A stretch of β-sheet rich in alanine, valine and leucine offers a binder few polar side chains to steer by, so recognition has to come largely from shape and from any exposed backbone. That was the problem posed by this site, with its bordering loops, on the Transport-associated OB type 2 domain-containing protein from Nitrobacteraceae. The binder was a nanobody. Nothing was tested at the bench; all structures and effects on binding were a model's predictions.

Target sequence: MLTAIGYRLFHEEGSPGAADVTAVLPKGAKIMAAAVAGDRLVVTLDVGGMTEIHTFDAHTLKPAGRLRFSWEP

Starting nanobody: QVQLQESGGGLVAAGGSLRLSCAASGNFFILLDAGWYRQAPGKERELVASISRSGRTNYADSVKGRFTISRDNAKNTVYLAMASLKPEDTAVYYCAAGLVVFESDDGPRLVLQVYWGQGTQVTVSS

A model of the two together, with the target as the first chain:
């Protein structure tokens, strides 16, 4: 049984390495920057020329928030 | 491509010291929790020390007081300072870490998984 450093990211039972976590991003997104603030992963994306900021739980990658910018008509 | 690379292993006399380094490299990744594992011939791989992103540490009982894990987030590097080395510490030492990587092959996504280094040999002679 592999008890990797990611024990807190994987449960004690089973094969931890088989439980990859994926967060899908908007179609066409390009990553501009990423950082961790506390328990939040903060990702800055370029989506079709527009900036979006997405946040996730840093340990589970569950979405926590999203900020999208738009121009005035 | 994202990789972990260990360095600093070698041959050392009992009572001596070594400092292992594990550097993460690649394009657009975040290094989360990390740790050092070791595997001696004929034995199972065991956790030696771990460190969280925020700096909280844990140690195996067999190395407490002799080994110190630390990290430099600006350099994406994790260290294991080993002192008062004993022949029983002889093993291949592996760095492991949780990394979040950006992937785009089947559409853009973030992937969190555990990455392993290739290992570095530490040999402690009596």

Numbering ran sequentially along each chain, without an antibody scheme. Every swap was made in the nanobody, and each trial was built on and compared with the incumbent, the best design so far.

Trial 1 combined p.Arg53Tyr in CDR2 with p.Gln113Lys and p.Val114Asp in CDR3, and came out ahead in the prediction. Tyr53 lay against target Val36, as arginine had. Lys113 gave up glutamine's hydrogen bond to target Asp20 but stayed beside it, where a positive charge plausibly helped. Position 114 left target Phe10 and only grazed target Ala18, while binder Phe28 gained target Ala33. All three swaps entered the incumbent.

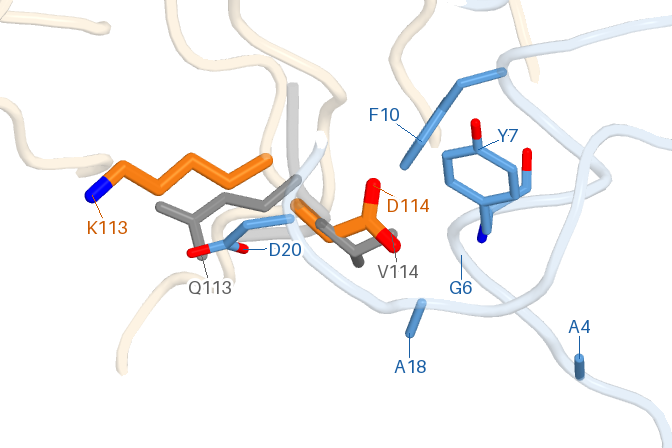
The p.Val114Asp and p.Gln113Lys swaps near target Phe10, Ala18 and Asp20, with old side chains gray, new ones orange and target residues blue. The close-ups each come from a single predicted structure, whose polar contacts are dashed; some don't hold up in repeat predictions, and the text doesn't count them.

Trial 2, p.Phe28Tyr in CDR1 with p.Phe102Lys in CDR3, was predicted to be strongly deleterious. Binder Phe28 had covered target Ile31, Ala33 and Ala34, and binder Phe102 had met target Leu25 and Ile31. The variant could not be placed reliably. A charge on that nonpolar patch was a likely cause, though the added hydroxyl could have contributed.

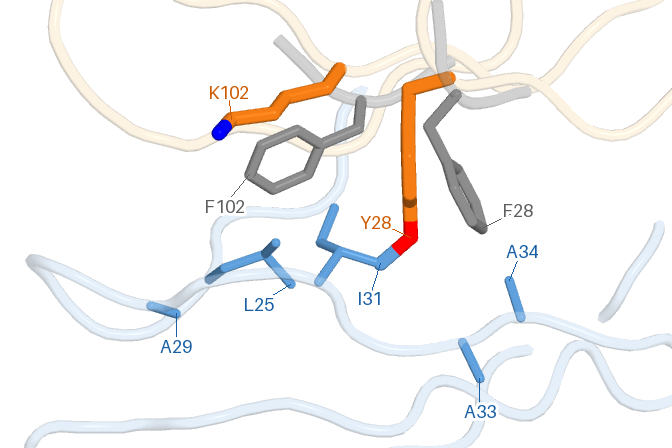
The p.Phe28Tyr and p.Phe102Lys swaps with target Leu25, Ile31, Ala33 and Ala34.

In trial 3, p.Leu32Ile in CDR1 and p.Leu110Gln in CDR3 came out behind in the prediction. Position 32 went from grazing target Val36 and Ala58 to resting on target His59. Gln110 kept the backbone hydrogen bond to target Ala23 and the contacts with target Leu25 and Phe56, but an amide probably suited these greasy neighbours less well. Binder Phe102 also shifted from target Leu25 to Ala34 and Val43.

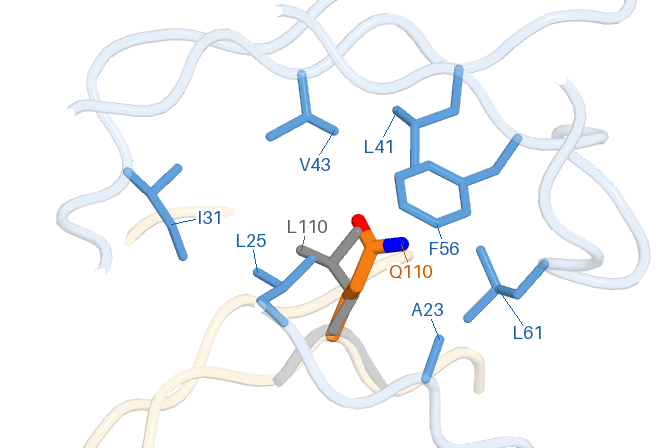
The p.Leu110Gln swap among target Ala23, Leu25 and Phe56.

Trial 4 paired p.Val100Trp with p.Lys113Glu, both in CDR3, and fell far behind in the prediction. No dependable pose emerged. Tryptophan may have been too large for valine's place against target Leu41, and glutamate would have faced a like charge at target Asp20.

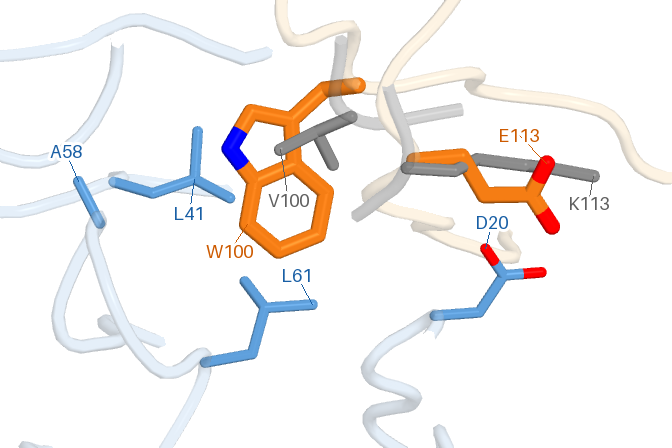
The p.Val100Trp and p.Lys113Glu swaps laid onto the earlier pose, near target Leu41 and Asp20.

The CDR3 swaps of trial 5, p.Val111Thr and p.Asp114Pro, were predicted to be deleterious. Thr111 leaned on target Asp20 as valine had, and position 114 traded a faint touch on target Ala18 for one on Phe10. These contacts did not explain the loss; proline may have constrained the backbone unfavorably.

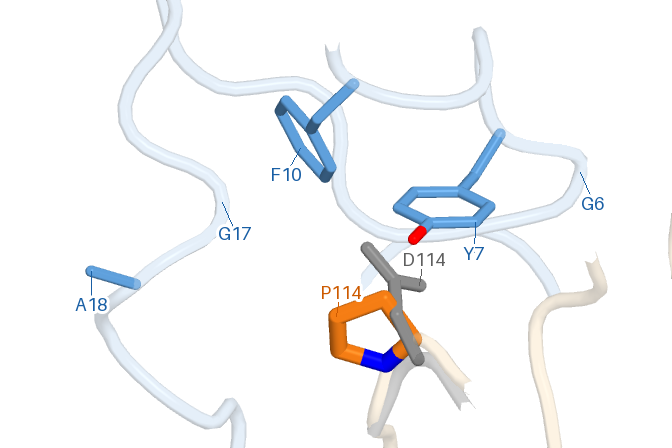
The p.Asp114Pro swap near target Phe10 and Ala18.

Trial 6 brought together p.Ile30Tyr in CDR1 and p.Pro108Phe and p.Asp114Glu in CDR3, with a strongly deleterious predicted effect. Binder Ile30 had sat on target Ala34. Binder Pro108 had nestled against target Leu25, Lys27 and Ala29, its backbone hydrogen-bonded to that of Leu25. Aromatic rings may have overfilled either site, but the new complex was too uncertain to tell.

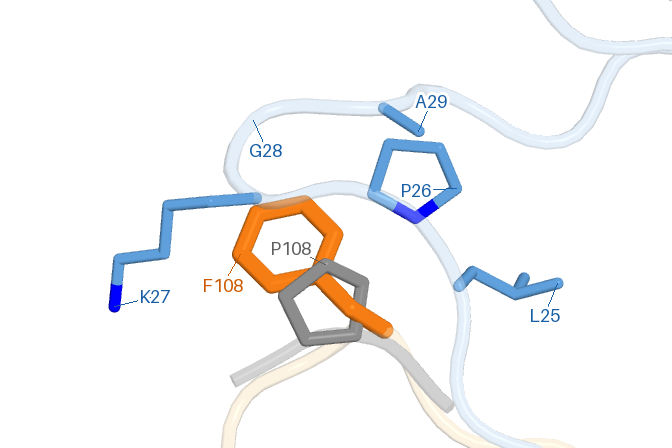
The p.Pro108Phe swap beside target Leu25 through Ala29.

Trial 7, comprising p.Ser50Val and p.Tyr53Trp in CDR2 and p.Asp114Met, was predicted to be neutral. Val50 reached target Tyr7 and Phe10 where serine had lacked a steady partner, Trp53 stayed on target Val36, and Met114 met target Leu9 and Phe10. The extra nonpolar contact brought no net gain, and the incumbent stayed.

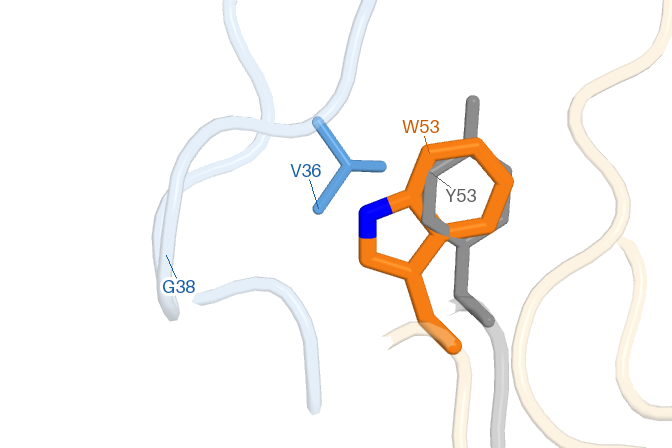
The p.Tyr53Trp swap with target Val36 and Gly38.

In trial 8, p.Ala34Val and p.Gly35Phe in CDR1, together with p.Tyr53Trp, came out far behind in the prediction. Binder Ala34 and Gly35 had only brushed target Phe10, and the variant found no convincing placement. Since Trp53 had been tolerated in trial 7, suspicion fell on the enlarged CDR1 residues, which may have crowded the nanobody's own fold.

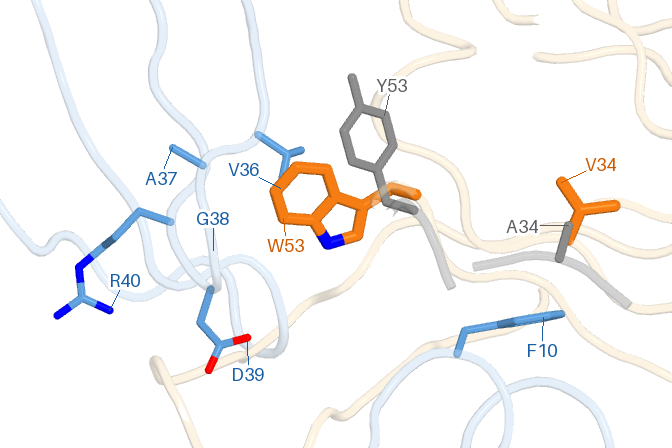
The p.Tyr53Trp and p.Ala34Val swaps overlaid on the earlier pose, with target Phe10 and Val36 through Arg40.

Trial 9 made p.Ala96Ile and p.Pro108Gln in CDR3 and was predicted to be strongly deleterious. Position 96 went from skimming target Phe10 to resting on Leu9. Gln108 retained the backbone bond to target Leu25 but lost target Lys27. Such modest changes hardly accounted for the drop; losing proline's rigidity was one possible cause, and crowding by isoleucine another.

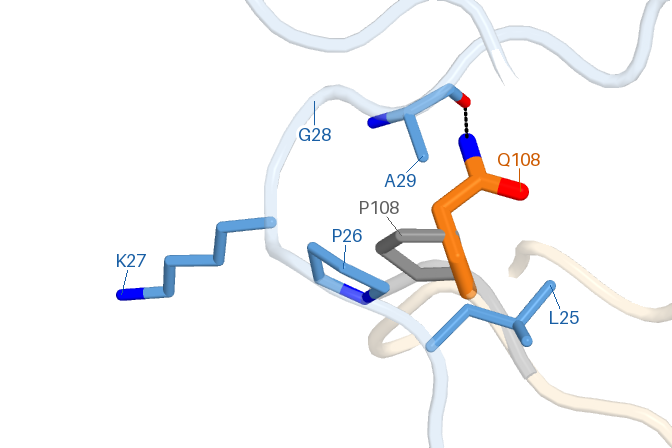
The p.Pro108Gln swap beside target Leu25, Lys27 and Ala29.

Trial 10 joined the reversion p.Tyr53Arg to p.Val100Ile and p.Ser104Asn in CDR3, and was predicted to be beneficial. Ile100 kept target Leu41 and reached Leu61, suggesting that one more carbon filled this hydrophobic space better. Arg53 remained on target Val36, now joined by binder Ile30. Asn104, like serine, had no steady partner. The three swaps were carried forward together.

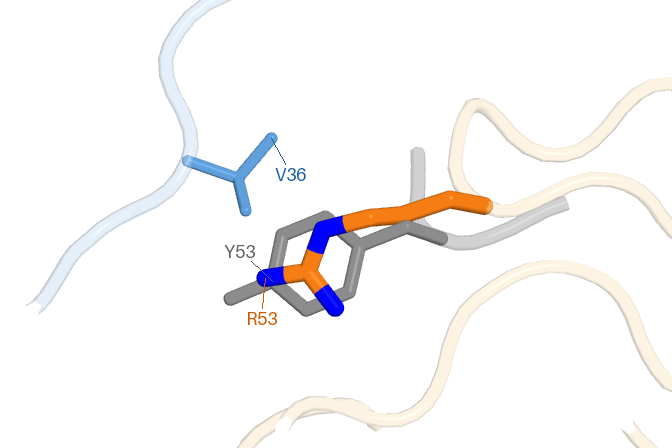
The p.Tyr53Arg swap against target Val36.

With p.Pro108Phe, p.Val111Tyr and p.Asp114Leu, trial 11 landed far behind in the prediction. In the incumbent, Asp114 had hydrogen-bonded to the backbone of target Ala4, which a leucine side chain could not do. Rings also replaced the compact residues beside target Leu25 and Asp20. Without a trustworthy pose, none of these explanations could be checked.

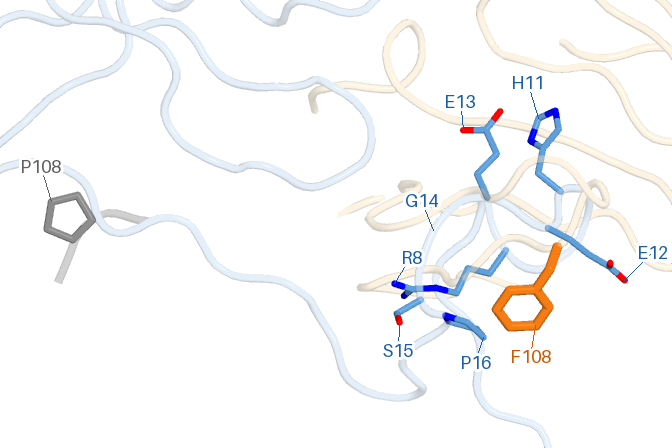
The p.Pro108Phe swap, with the variant laid onto the earlier pose and target Arg8 and His11 through Pro16 drawn.

Trial 12 introduced p.Phe102His, p.Arg109Lys and p.Val111Ile into CDR3, and the predicted effect was strongly deleterious. The old residues had touched target Leu25 and Ile31, Thr22, and Asp20, respectively; the new ones could not be located with confidence. Two swaps were conservative, making a polar histidine on the hydrophobic patch the likeliest, though unproven, cause.

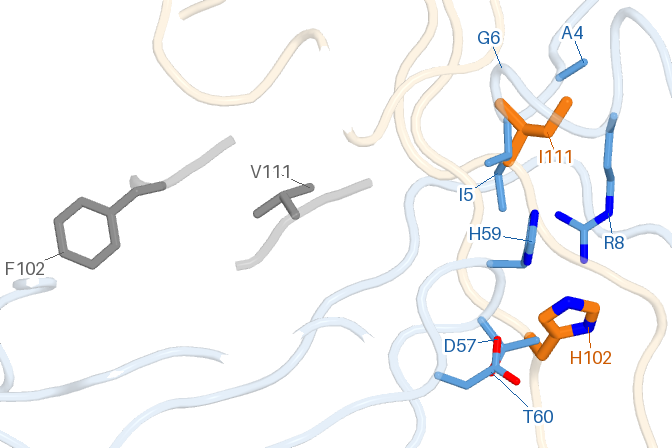
The p.Val111Ile and p.Phe102His swaps superposed on the earlier pose, with target Ile5, Arg8, Asp57 and His59.

In trial 13, p.Phe28Leu in CDR1 and p.Gly98Asp in CDR3 came out far behind in the prediction. Binder Phe28 had spanned target Ile31 and Ala34, while binder Gly98 had scarcely reached target Gly6. The variant's pose was unresolved. Leucine may have covered too little surface, or aspartate may have put charge in a confined place.

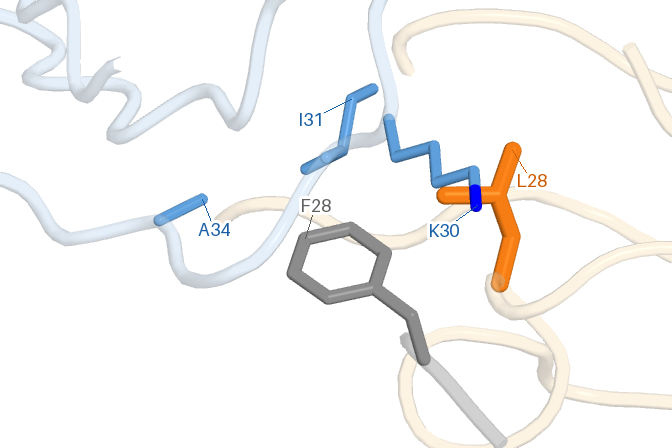
The p.Phe28Leu swap with target Lys30, Ile31 and Ala34.

Trial 14, p.Asp33Asn in CDR1 with p.Gly98Met and p.Leu112Ile in CDR3, was predicted to be deleterious. Asn33 kept target Phe10 but lost Tyr7, and Met98 only grazed target Phe10. Ile112 preserved the backbone bond to target Val21. Binder Phe29 replaced binder Phe28 on target Ile31 and Ala34, and binder Ile100 lost target Leu61, suggesting a less favorable seating of the loops.

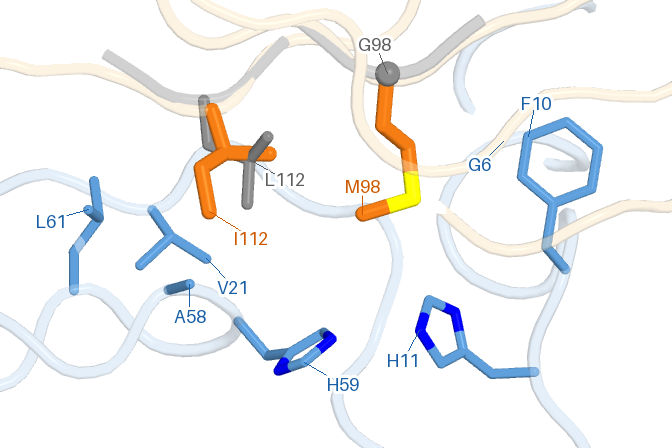
The p.Leu112Ile and p.Gly98Met swaps near target Phe10, Val21, His59 and Leu61.

Trial 15 combined p.Arg53Tyr with p.Val111Thr and came out ahead in the prediction. Thr111 kept valine's branched shape and its contact with target Asp20, and added a hydrogen bond to target Thr22 that had not appeared in trial 5. Tyr53 stayed on target Val36. Binder Ile30 gained target Ala35 and binder Leu32 gained target Tyr7 and Ala58, although binder Phe28, Ile100 and Phe102 lost some packing. The new bond plausibly helped, but neither swap was isolated. Both passed into the incumbent.

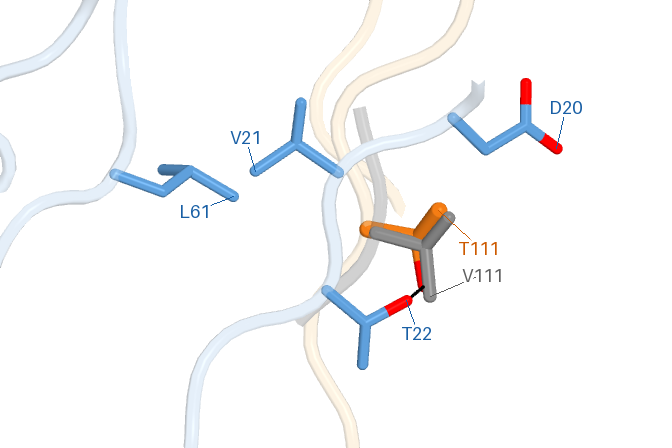
The p.Val111Thr swap beside target Asp20, Val21 and Thr22.

For trial 16, p.Ser54Arg in CDR2 and p.Gly107Glu in CDR3 were predicted to be deleterious. Neither position had held a steady contact, and afterwards only Arg54 brushed the target, at Gly38 and Asp39. The cost may have been indirect: binder Leu32 left target Ala58 and His59, and binder Asp33 lost its hydrogen bond to that histidine.

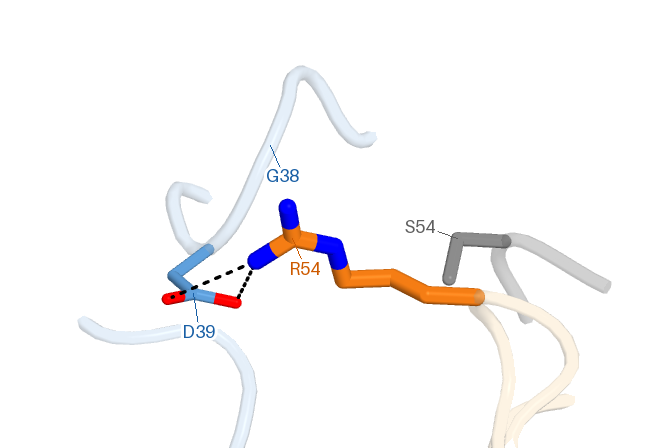
The p.Ser54Arg swap near target Gly38 and Asp39.

Trial 17, p.Tyr53Phe with p.Gly98Asn, finished behind in the prediction. Phe53 still met target Val36, and position 98 remained at the margin, near target Leu9. Binder Leu32, Asp33 and Leu112 all lost target Tyr7, although that alone did not establish a cause.

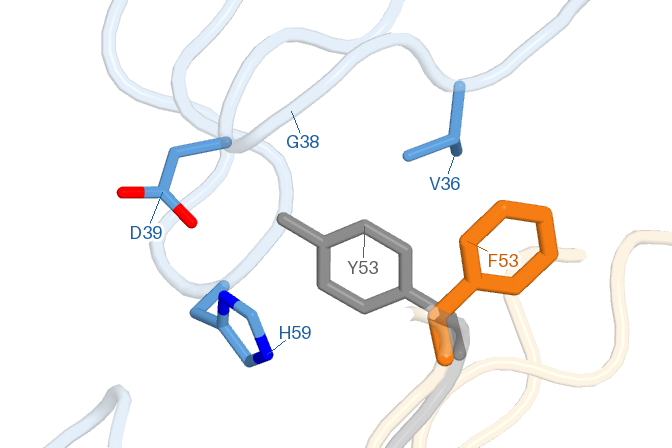
The p.Tyr53Phe swap with target Val36, Gly38, Asp39 and His59.

In trial 18, p.Ser54Arg, p.Gly98Thr and p.Phe102Leu drew level in the prediction, leaving the incumbent in place. Leu102 held target Ile31 and Ala34 but not Leu41, while Arg54 and Thr98 made only glancing contacts. The same Tyr7 contacts on the target disappeared as in trial 17, perhaps offset here by binder Leu110 reaching target Val43 and binder Asp114 settling against target Arg8.

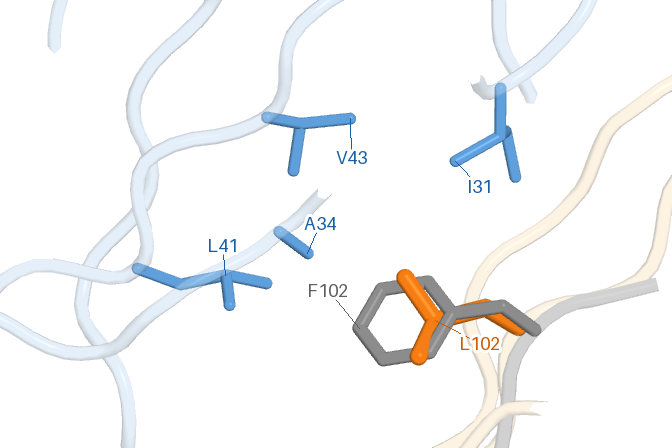
The p.Phe102Leu swap among target Ile31, Ala34, Leu41 and Val43.

The best design overall was that of trial 15, which differed from the start by p.Arg53Tyr, p.Val100Ile, p.Ser104Asn, p.Val111Thr, p.Gln113Lys and p.Val114Asp. It came out far ahead of the starting nanobody in the prediction, with a moderately confident interface.

Final nanobody: QVQLQESGGGLVAAGGSLRLSCAASGNFFILLDAGWYRQAPGKERELVASISYSGRTNYADSVKGRFTISRDNAKNTVYLAMASLKPEDTAVYYCAAGLIVFENDDGPRLTLKDYWGQGTQVTVSS

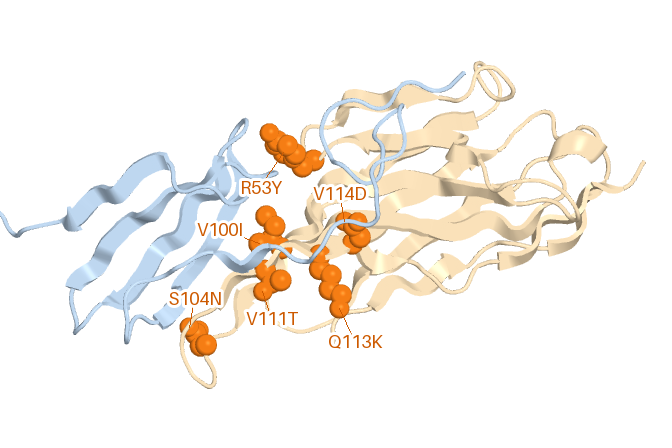
The whole final complex, with the target pale blue, the binder pale orange and side chains that differ from the start as orange spheres.

The predictions favored a CDR3 lying along the target's strand, with binder Leu110 and Leu112 bonded backbone to backbone with target Ala23 and Val21. Around that pairing they favored fitted nonpolar side chains: binder Pro108 and Leu110 on target Leu25, isoleucine at 100 on target Leu41, and phenylalanine at 102 on target Ile31, where leucine also appeared tolerable. Binder Phe28 and Ile30 extended this cover, while position 53 met target Val36 with either tyrosine or arginine.

At the polar margin, the favored design matched binder Thr111 to target Thr22 and binder Asn104 to the backbone of target Ile31. Salt bridges joined binder Lys113 to target Asp20 and binder Asp114 to target Arg8, and binder Leu32 and Asp33 engaged target Tyr7 and His59.

The predictions disfavored designs with polar residues at binder positions 102 or 110, replacements for binder Phe28 or Pro108, large rings at 30, 35, 100 or 111, or an acid at 113. Because swaps always came in groups, each of these preferences remained an inference.